A tryptophan near the N terminus is the landmark of this site, a patch of strands and loops on a Rieske domain-containing protein from Chryseobacterium. The binder is a nanobody of 117 residues.

Target sequence: MASWEEIKEGEAKVIKHEGESFAVYKEKEGKIHVLKSTCPHVHCEVRWNSAELSWDCPCHGSRFNVNGKMLTGPTVKDLQRIDIEEGE

Starting nanobody: QVQLAESGGGLVQPGGSLRLSCSASGGKHLFLSRGWYRQAPGKQRELVASITLFRRGRTNYADSVKGRFTISRDNVEKRVYLEMNNLKPEDTAVYYCNAKGILGEYWGQGTQVTVSS

The two are predicted to dock like this:
């Protein structure tokens, strides 16, 4: 049984759910960012770079920030932010 | 703990309509999709309709309900609805609200829908 509360502040991981992969990062303040983990260029799975706080594609070197914005090509598209229902 | 609660079930004649509602409360949640399942006596639970939030709200329906049922979601109230039109005796079942979160799946306790003349 896994829960989102097992992701500690400042940490990130790729989570698989129903055949999809999601890049999940939890800020120090507790806010959670969820992105599609698949790079839009050739669909490689991004990896977390804890030193730069970025999601890096290992295939052709694209890099994205925690909001999914492209930092470095070759892709010209951002990582998709995932729509979720948040509540307390 | 997050809880889902269904309402709107009841007894209706064939050809009639019902609207089911589902709310979420009782804790933090991060839902990727919402949906409705149903289970008739002696049968396995089956998907009726879903909204996949992470696919821009894409909807999906069981073949047996297409054109008759509509799933929708109120983002402000965090409610999911199932509009059921042209109901048939075969639609008789307990209807369950479902939510799929990043790290788990949640179910309501169910609401009975009975279609009988």
């Amino acid at each position: 049984m896994a829960s989102w509360e097992e992701i500690k502040e400042g940490e990130a991981k790729v989570i698989k759910h129903e055949g999809e992969s999601f890049a999940v990062y939890k800020e120090k303040e507790g806010k959670i960012h969820v992105l599609k983990s698949t790079c839009p260029h050739v669909h490689c799975e991004v990896r977390w770079n804890s030193a730069e706080l970025s999601w890096d594609c290992p295939c052709h070197g694209s890099r994205f920030n925690v909001n999914g914005k492209m930092l470095t090509g070759p892709t010209v598209k951002d990582l998709q932010r995932i729509d979720i229902e948040e509540g307390e | 703990q997050v809880q889902l609660a269904e309402s709107g079930g009841g007894l209706v004649q064939p050809g009639g309509s019902l609207r089911l509602s589902c709310s979420a409360s009782g804790g933090k949640h991060l839902f990727l999709s919402r949906g409705w399942y149903r289970q008739a006596p002696g049968k396995q639970r089956e998907l009726v309709a879903s909204i996949t939030l992470f696919r821009r709200g894409r909807t999906n329906y069981a073949d047996s309900v297409k054109g008759r049922f509509t799933i929708s979601r109120d983002n402000v109230e965090k409610r999911v609805y199932l509009e059921m039109n042209n109901l048939k005796p075969e639609d008789t079942a307990v209807y369950y609200c479902n939510a799929k979160g990043i790290l788990g799946e949640y179910w309501g306790q169910g609401t009975q829908v009975t279609v009988s003349s």

All structures here, and the effect of every sequence change, are computed rather than measured. Numbering runs sequentially along each chain and follows no antibody scheme. Each mutant is made by editing the baseline, the best nanobody so far.

According to the prediction, the H29F+L53I mutant binds better than the starting design, which has no reliable placement on the target. In CDR1, Phe29 lies along target Glu85, Glu86 and Gly87, forming a backbone-to-backbone hydrogen bond with the glycine. In CDR2, Ile53 rests against target Asp83, Ile84 and Glu85. Either edit could be what settles the binder, and both enter the baseline.

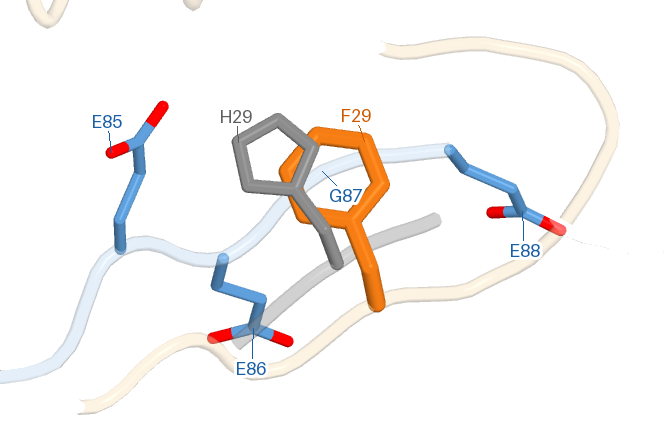
H29F beside target Glu85 to Glu88, with the old side chain gray, the new one orange and target residues blue. Throughout, dashed lines are the polar contacts of just the one model drawn; the text counts only contacts that most of the models share.

For F31K+G104Y, predicted affinity shows a steep decline from the baseline. Binder Phe31 normally leans on target Glu85 and pairs with its backbone, while Gly104 in CDR3 has no lasting contact. The mutant cannot be placed reliably, and losing the ring, adding bulk or both may be responsible.

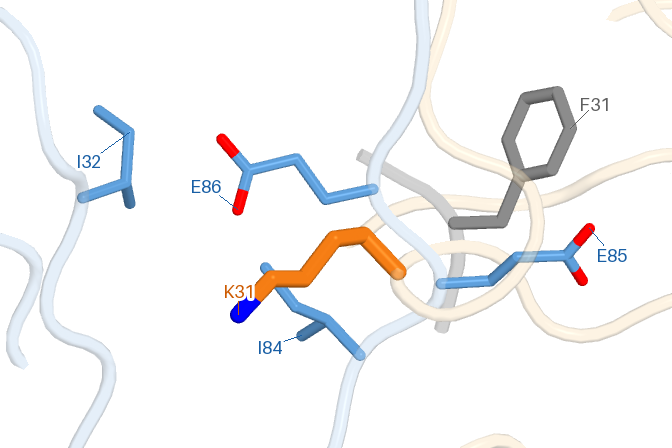
F31K laid onto the earlier pose, near target Ile32, Ile84, Glu85 and Glu86.

With L30N+L103W, the binder is expected to bind more tightly. In CDR3, Leu103 only grazes target Trp4 and Glu6, whereas Trp103 packs against Trp4, Glu5, Glu6, Ile7 and Val24. Binder Asn30 keeps the leucine's contact with target Ile84 but gives up Ile32 and Glu86. The broad indole is a plausible source of the gain, though the edits are not separated. Both carry forward.

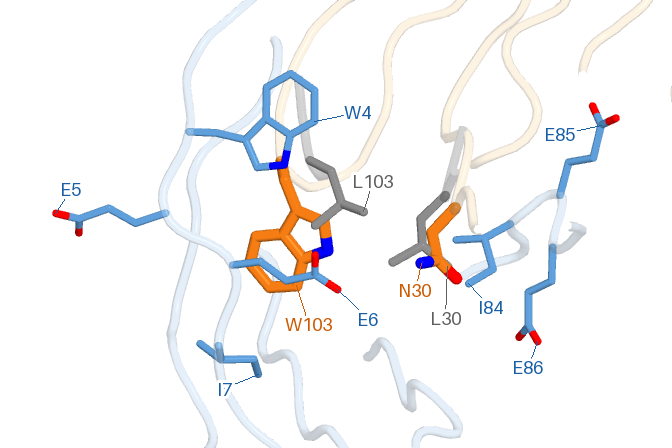
L30N+L103W with target Trp4 to Ile7 and Ile84 to Glu86.

Swapping in G27S+F31I is predicted to leave a weaker binder. Its Ile31 retains the backbone hydrogen bond to target Glu85 but loses the packing that phenylalanine supplies. Binder Ser27 picks up target Glu88 as neighbouring Lys28 lets go of it. That looks like an even trade, which suggests that the missing ring matters.

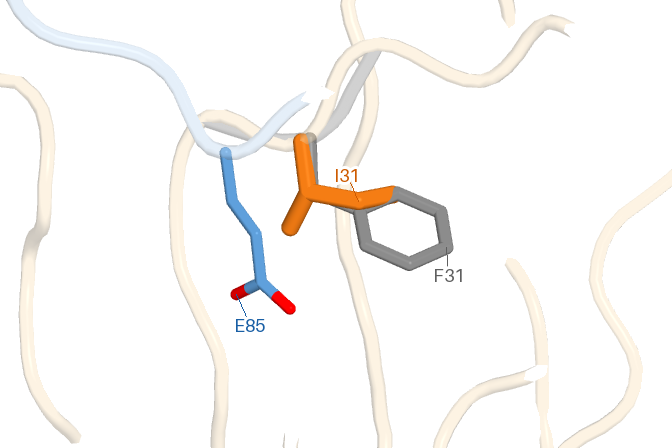
F31I beside target Glu85.

When it comes to I53F+R56N, modelled binding gets worse. In this baseline, Ile53 sits against target Asp83 and Ile84; the larger Phe53 meets Glu85 instead. Binder Asn56 loses the arginine's faint contact with target Gln80 and Asp83. A compact, branched side chain may fit position 53 better than a ring.

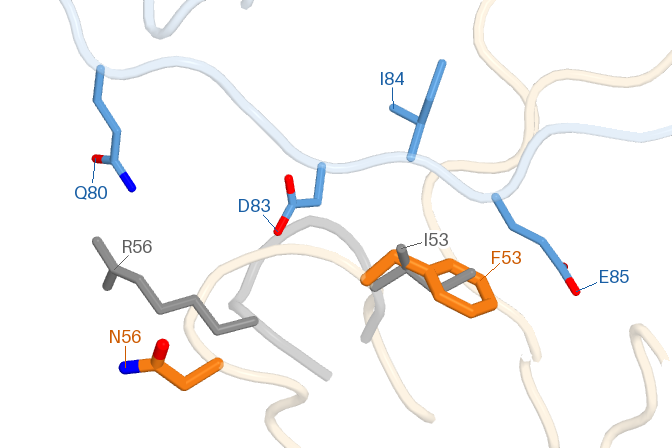
I53F+R56N with target Gln80, Asp83, Ile84 and Glu85.

The binder with R55Q+G101F is a weaker predicted hit than the baseline. Its Gln55 forfeits the arginine's salt bridge to target Glu20. Its Phe101, replacing an unengaged glycine, reaches target Ile32 and makes a backbone hydrogen bond to His17. These additions, and extra packing by CDR2, apparently fail to offset the lost charge pair or the lost flexibility of glycine.

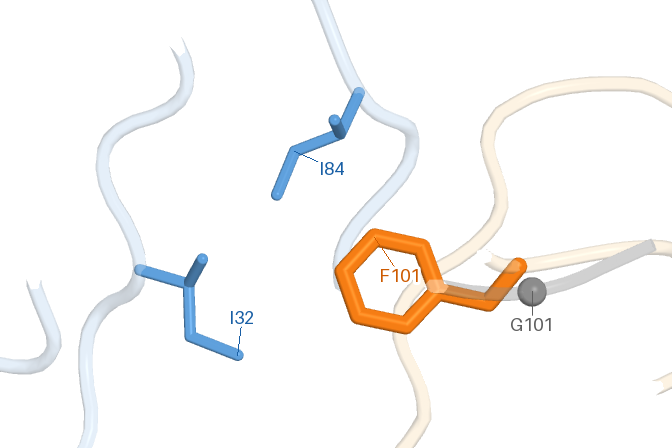
G101F near target Ile32 and Ile84.

The prediction has L32H+R55Y binding far worse than the baseline, with no dependable pose. The edits remove the leucine that packs against target His17 and the arginine that pairs with target Glu20. Histidine is more polar than leucine and tyrosine has no positive charge, so either could undermine this patch.

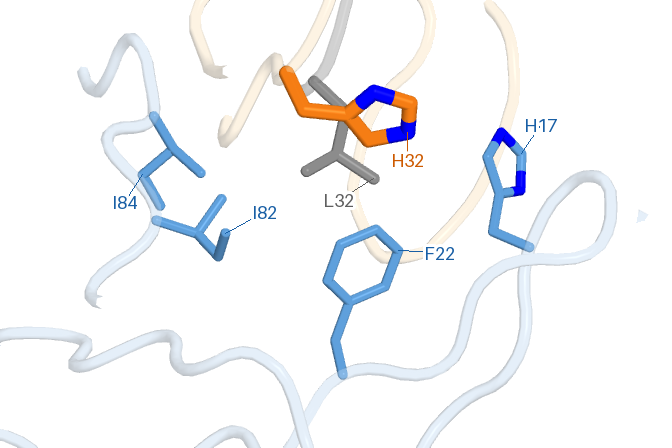
L32H among target His17, Phe22, Ile82 and Ile84.

For S33G+F54W, computed affinity declines from the baseline. Binder Phe54 nestles against target His17, Glu20 and Phe22; Trp54 keeps the latter two and reaches Ile82 and Asp83, but leaves His17. Binder Gly33 also drops the serine's light touch on target His17 and Glu18. Reduced contact around that histidine may outweigh the wider reach.

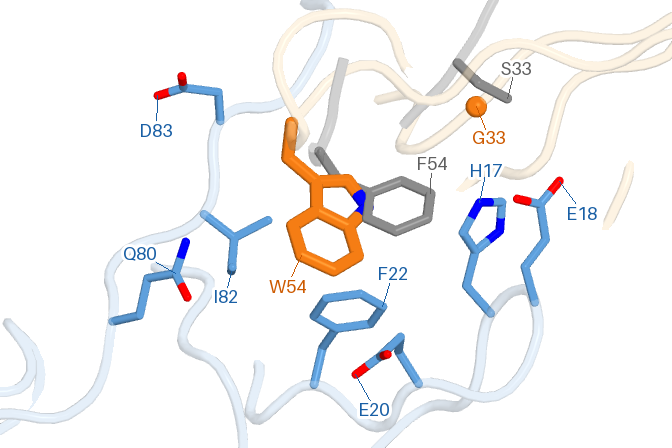
S33G+F54W with target His17, Glu18, Glu20, Phe22, Ile82 and Asp83.

With L32D+G104R, the binder is expected to bind much less tightly, and no convincing complex forms. Aspartate puts a charge where binder Leu32 meets target His17, probably a costly place to shed water. Arginine adds bulk and charge where binder Gly104 just brushes target Trp4, and may contribute too.

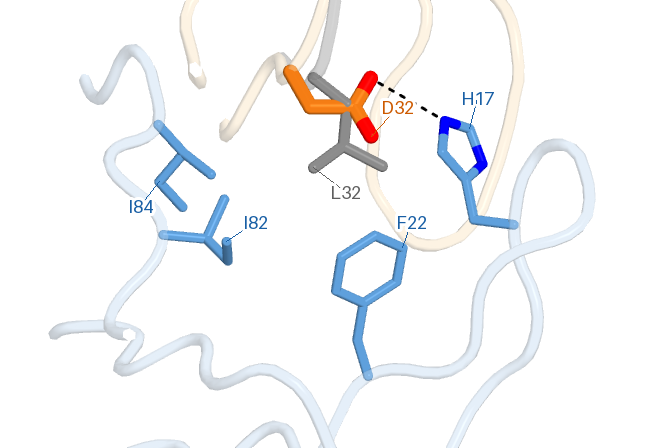
L32D among target His17, Phe22, Ile82 and Ile84.

Swapping in F29S+W103L is predicted to give a far weaker binder, without a settled pose. The baseline's Phe29 covers target Glu85 through Glu88, and its Trp103 covers target Trp4 through Ile7 and Val24. Shrinking both side chains plausibly loosens the hold on both ends of the target chain at once.

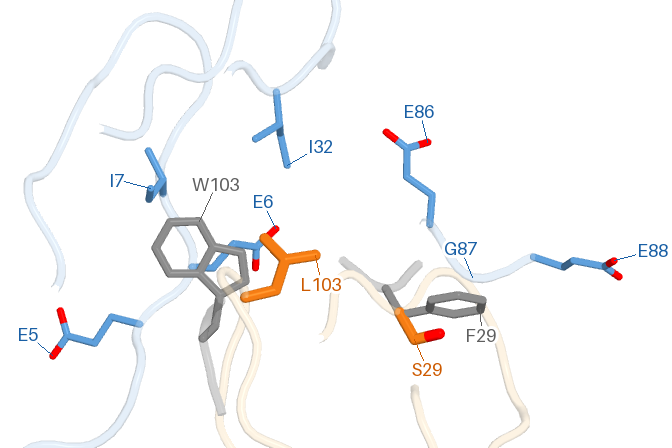
F29S+W103L with target Glu5 to Ile7, Ile32 and Glu86 to Glu88.

As for R34H+F54M, modelled binding gets much worse. Binder Arg34 forms a salt bridge with target Glu85, which histidine reduces to a hydrogen bond. Binder Met54 abandons target His17, Glu20 and Phe22 for Ile82. The bridge from binder Arg55 to target Glu20 also disappears, so the cost may combine lost charge pairing with lost aromatic packing.

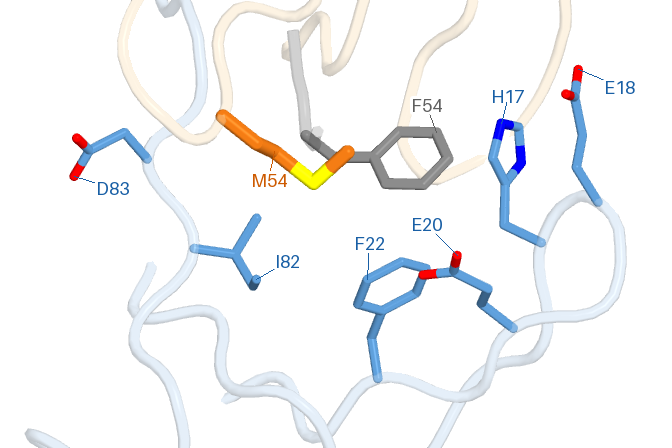
F54M near target His17, Glu20, Phe22 and Ile82.

The binder with G27N+K28P comes out as a weaker hit in the prediction. Its Lys28 lies against target Glu88, whereas Pro28 only skims Gly87 and Glu88, and its Asn27 loses the glycine's marginal contact with that pair. Removing a positive charge beside an acidic tail, or stiffening the loop, could explain the drop.

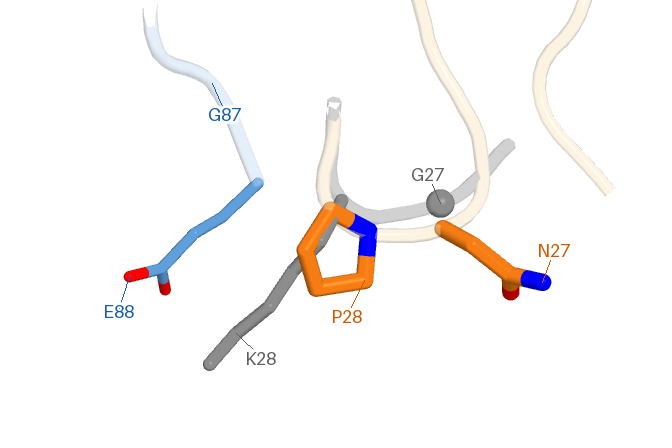
G27N+K28P beside target Gly87 and Glu88.

According to the prediction, F31D+G104W binds far worse than the baseline and has no trustworthy placement. Aspartate replaces the ring lying on target Glu85 with a like charge, which probably repels it. Tryptophan at binder position 104 may also crowd target Trp4.

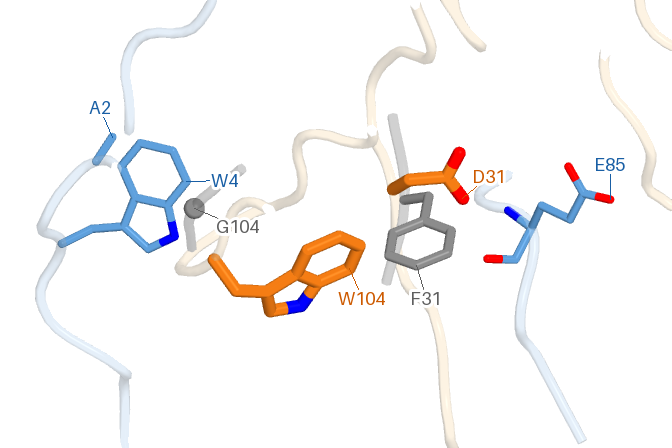
F31D+G104W with target Ala2, Trp4 and Glu85.

For F54Y+G104L, predicted affinity shows no real departure from the baseline. Binder Tyr54 keeps target His17 and Phe22 while exchanging Glu20 for Ile82. Binder Leu104 meets target Ser3, and the binder's Arg55 now sits near the like charge of target Lys36. Gains and costs may cancel, and neither edit is kept. Position 104 evidently need not be glycine.

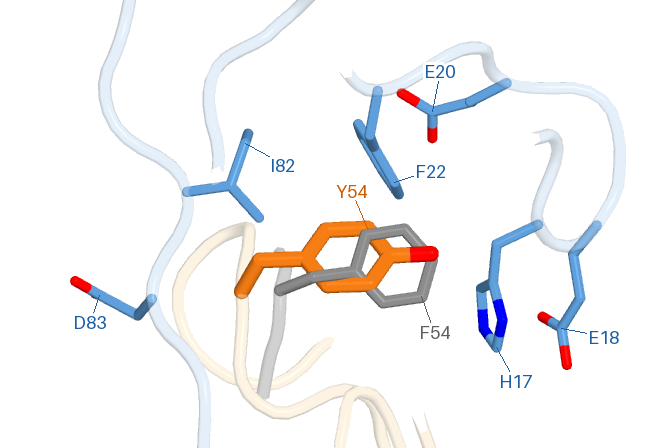
F54Y near target His17, Glu20, Phe22 and Ile82.

With F54Y+W103F, the binder is expected to bind less tightly. Its Tyr54 makes the same contacts as in the preceding mutant, but its Phe103 holds only target Ile7, giving up Trp4, Glu5, Glu6 and Val24. Since the tyrosine appears tolerated, the smaller ring at 103 is the likelier cause.

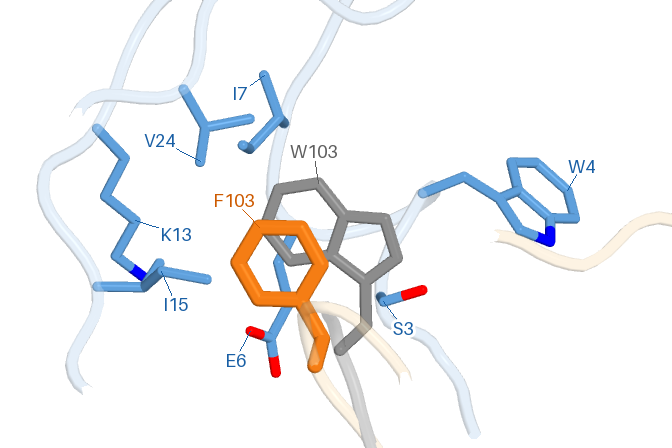
W103F among target Trp4, Glu6, Ile7, Ile15 and Val24.

Swapping in R34P+Y106M leaves a much weaker binder in the prediction, with its position uncertain. The edits remove the arginine that bridges to target Glu85 and the tyrosine that rests on target Trp4. Proline may additionally distort the binder's strand, since it has no backbone amide hydrogen to donate.

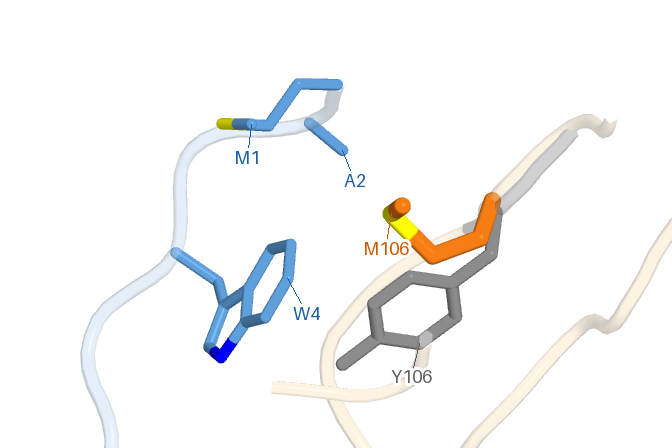
Y106M laid onto the earlier pose, near target Met1, Ala2 and Trp4.

When it comes to L32N+R56H, computed binding gets far worse, and no reliable pose emerges. Binder Arg56 has only glancing contact with target Gln80 and Asp83, so suspicion falls on losing binder Leu32 against target His17. Histidine, aspartate and asparagine at 32 all accompany large losses, although always with a second edit.

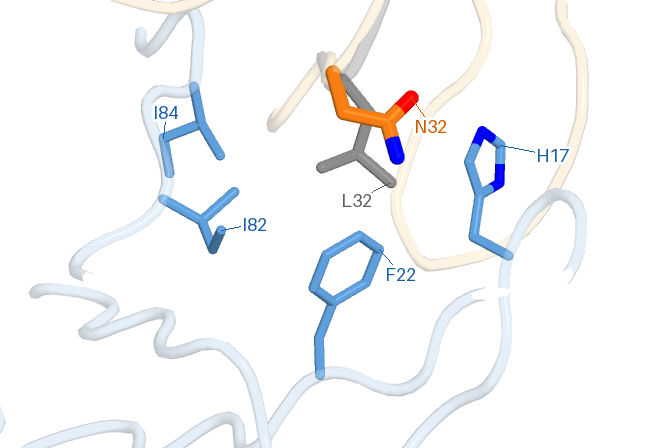
L32N laid onto the earlier pose, among target His17, Phe22, Ile82 and Ile84.

The binder with F54N+R55S is a far weaker predicted hit. Its small polar replacements reach only target Asp83, surrendering the ring's packing on His17, Glu20 and Phe22 and the salt bridge to Glu20. A new bridge from binder Lys100 to target Glu18 apparently cannot compensate.

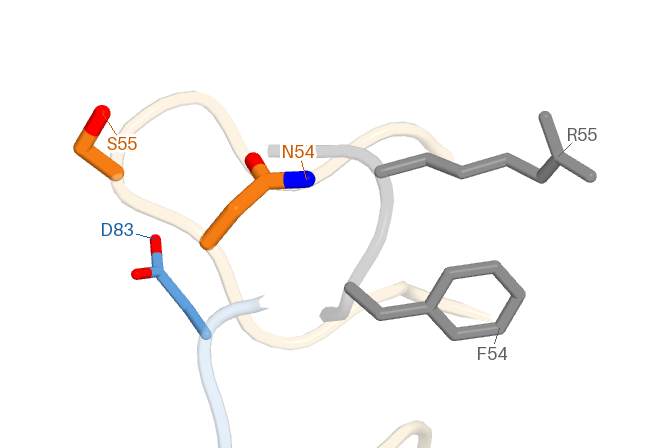
F54N+R55S near target Asp83, with the old binder laid onto the new pose.

According to the prediction, F54Y+I102L binds better than the baseline. Binder Ile102 touches only target Ile15, while Leu102 also reaches Val24, Ile32, Val34 and Ile84. Binder Tyr54 again meets target His17, Phe22 and Ile82, and the binder's Asn30 and Ser33 gain hydrogen bonds to target Glu86 and His17, respectively. Because F54Y brings no gain in its other pairings, leucine's fit in this hydrophobic cluster is the likelier explanation, though the edits may cooperate. Both are kept.

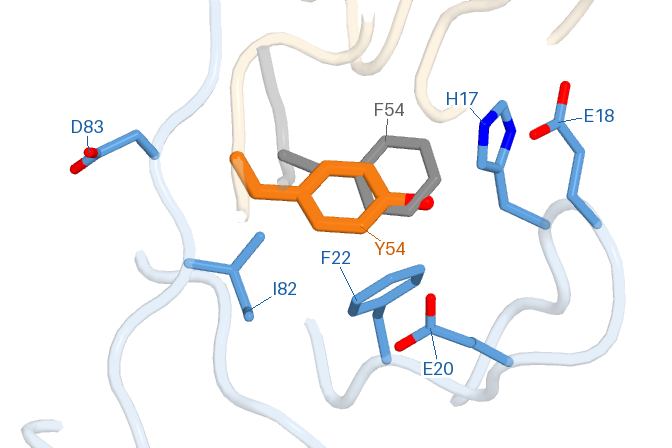
F54Y with target His17, Glu20, Phe22 and Ile82.

This mutant is the best design overall, carrying H29F+L30N+L53I+F54Y+I102L+L103W. It is predicted to bind far better than the start, with moderate confidence in the modelled interface.

Final nanobody: QVQLAESGGGLVQPGGSLRLSCSASGGKFNFLSRGWYRQAPGKQRELVASITIYRRGRTNYADSVKGRFTISRDNVEKRVYLEMNNLKPEDTAVYYCNAKGLWGEYWGQGTQVTVSS

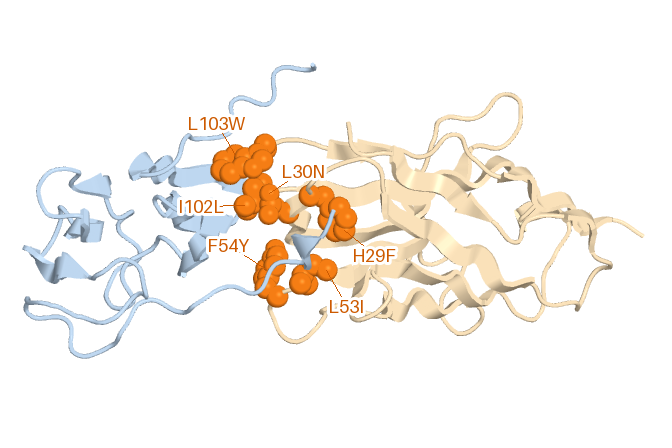
The final complex, with the target pale blue, the binder pale orange and side chains that differ from the start as orange spheres.

The predictions favor a binder that follows the target's acidic C-terminal strand and fills the hydrophobic surface beside it. Along the strand, they favor phenylalanines at binder positions 29 and 31, which combine packing with backbone pairing, and a compact isoleucine at 53. In CDR3, they favor leucine at 102 for the aliphatic cluster and tryptophan at 103 for the stretch from target Trp4 to Ile7. Around target His17 and Phe22, the preferred binder residues are leucine at 32 and phenylalanine or tyrosine at 54. Binder Arg34 and Arg55 supply the positive charges for target Glu85 and Glu20.

Since every edit comes paired with another, these preferences remain inferences. On that footing, the changes to avoid in the binder are charge at 31, polar residues at 32, smaller side chains at 29 and 103, an oversized or nonaromatic residue at 54, proline at 28 or 34, and the loss of either Arg34 or Arg55.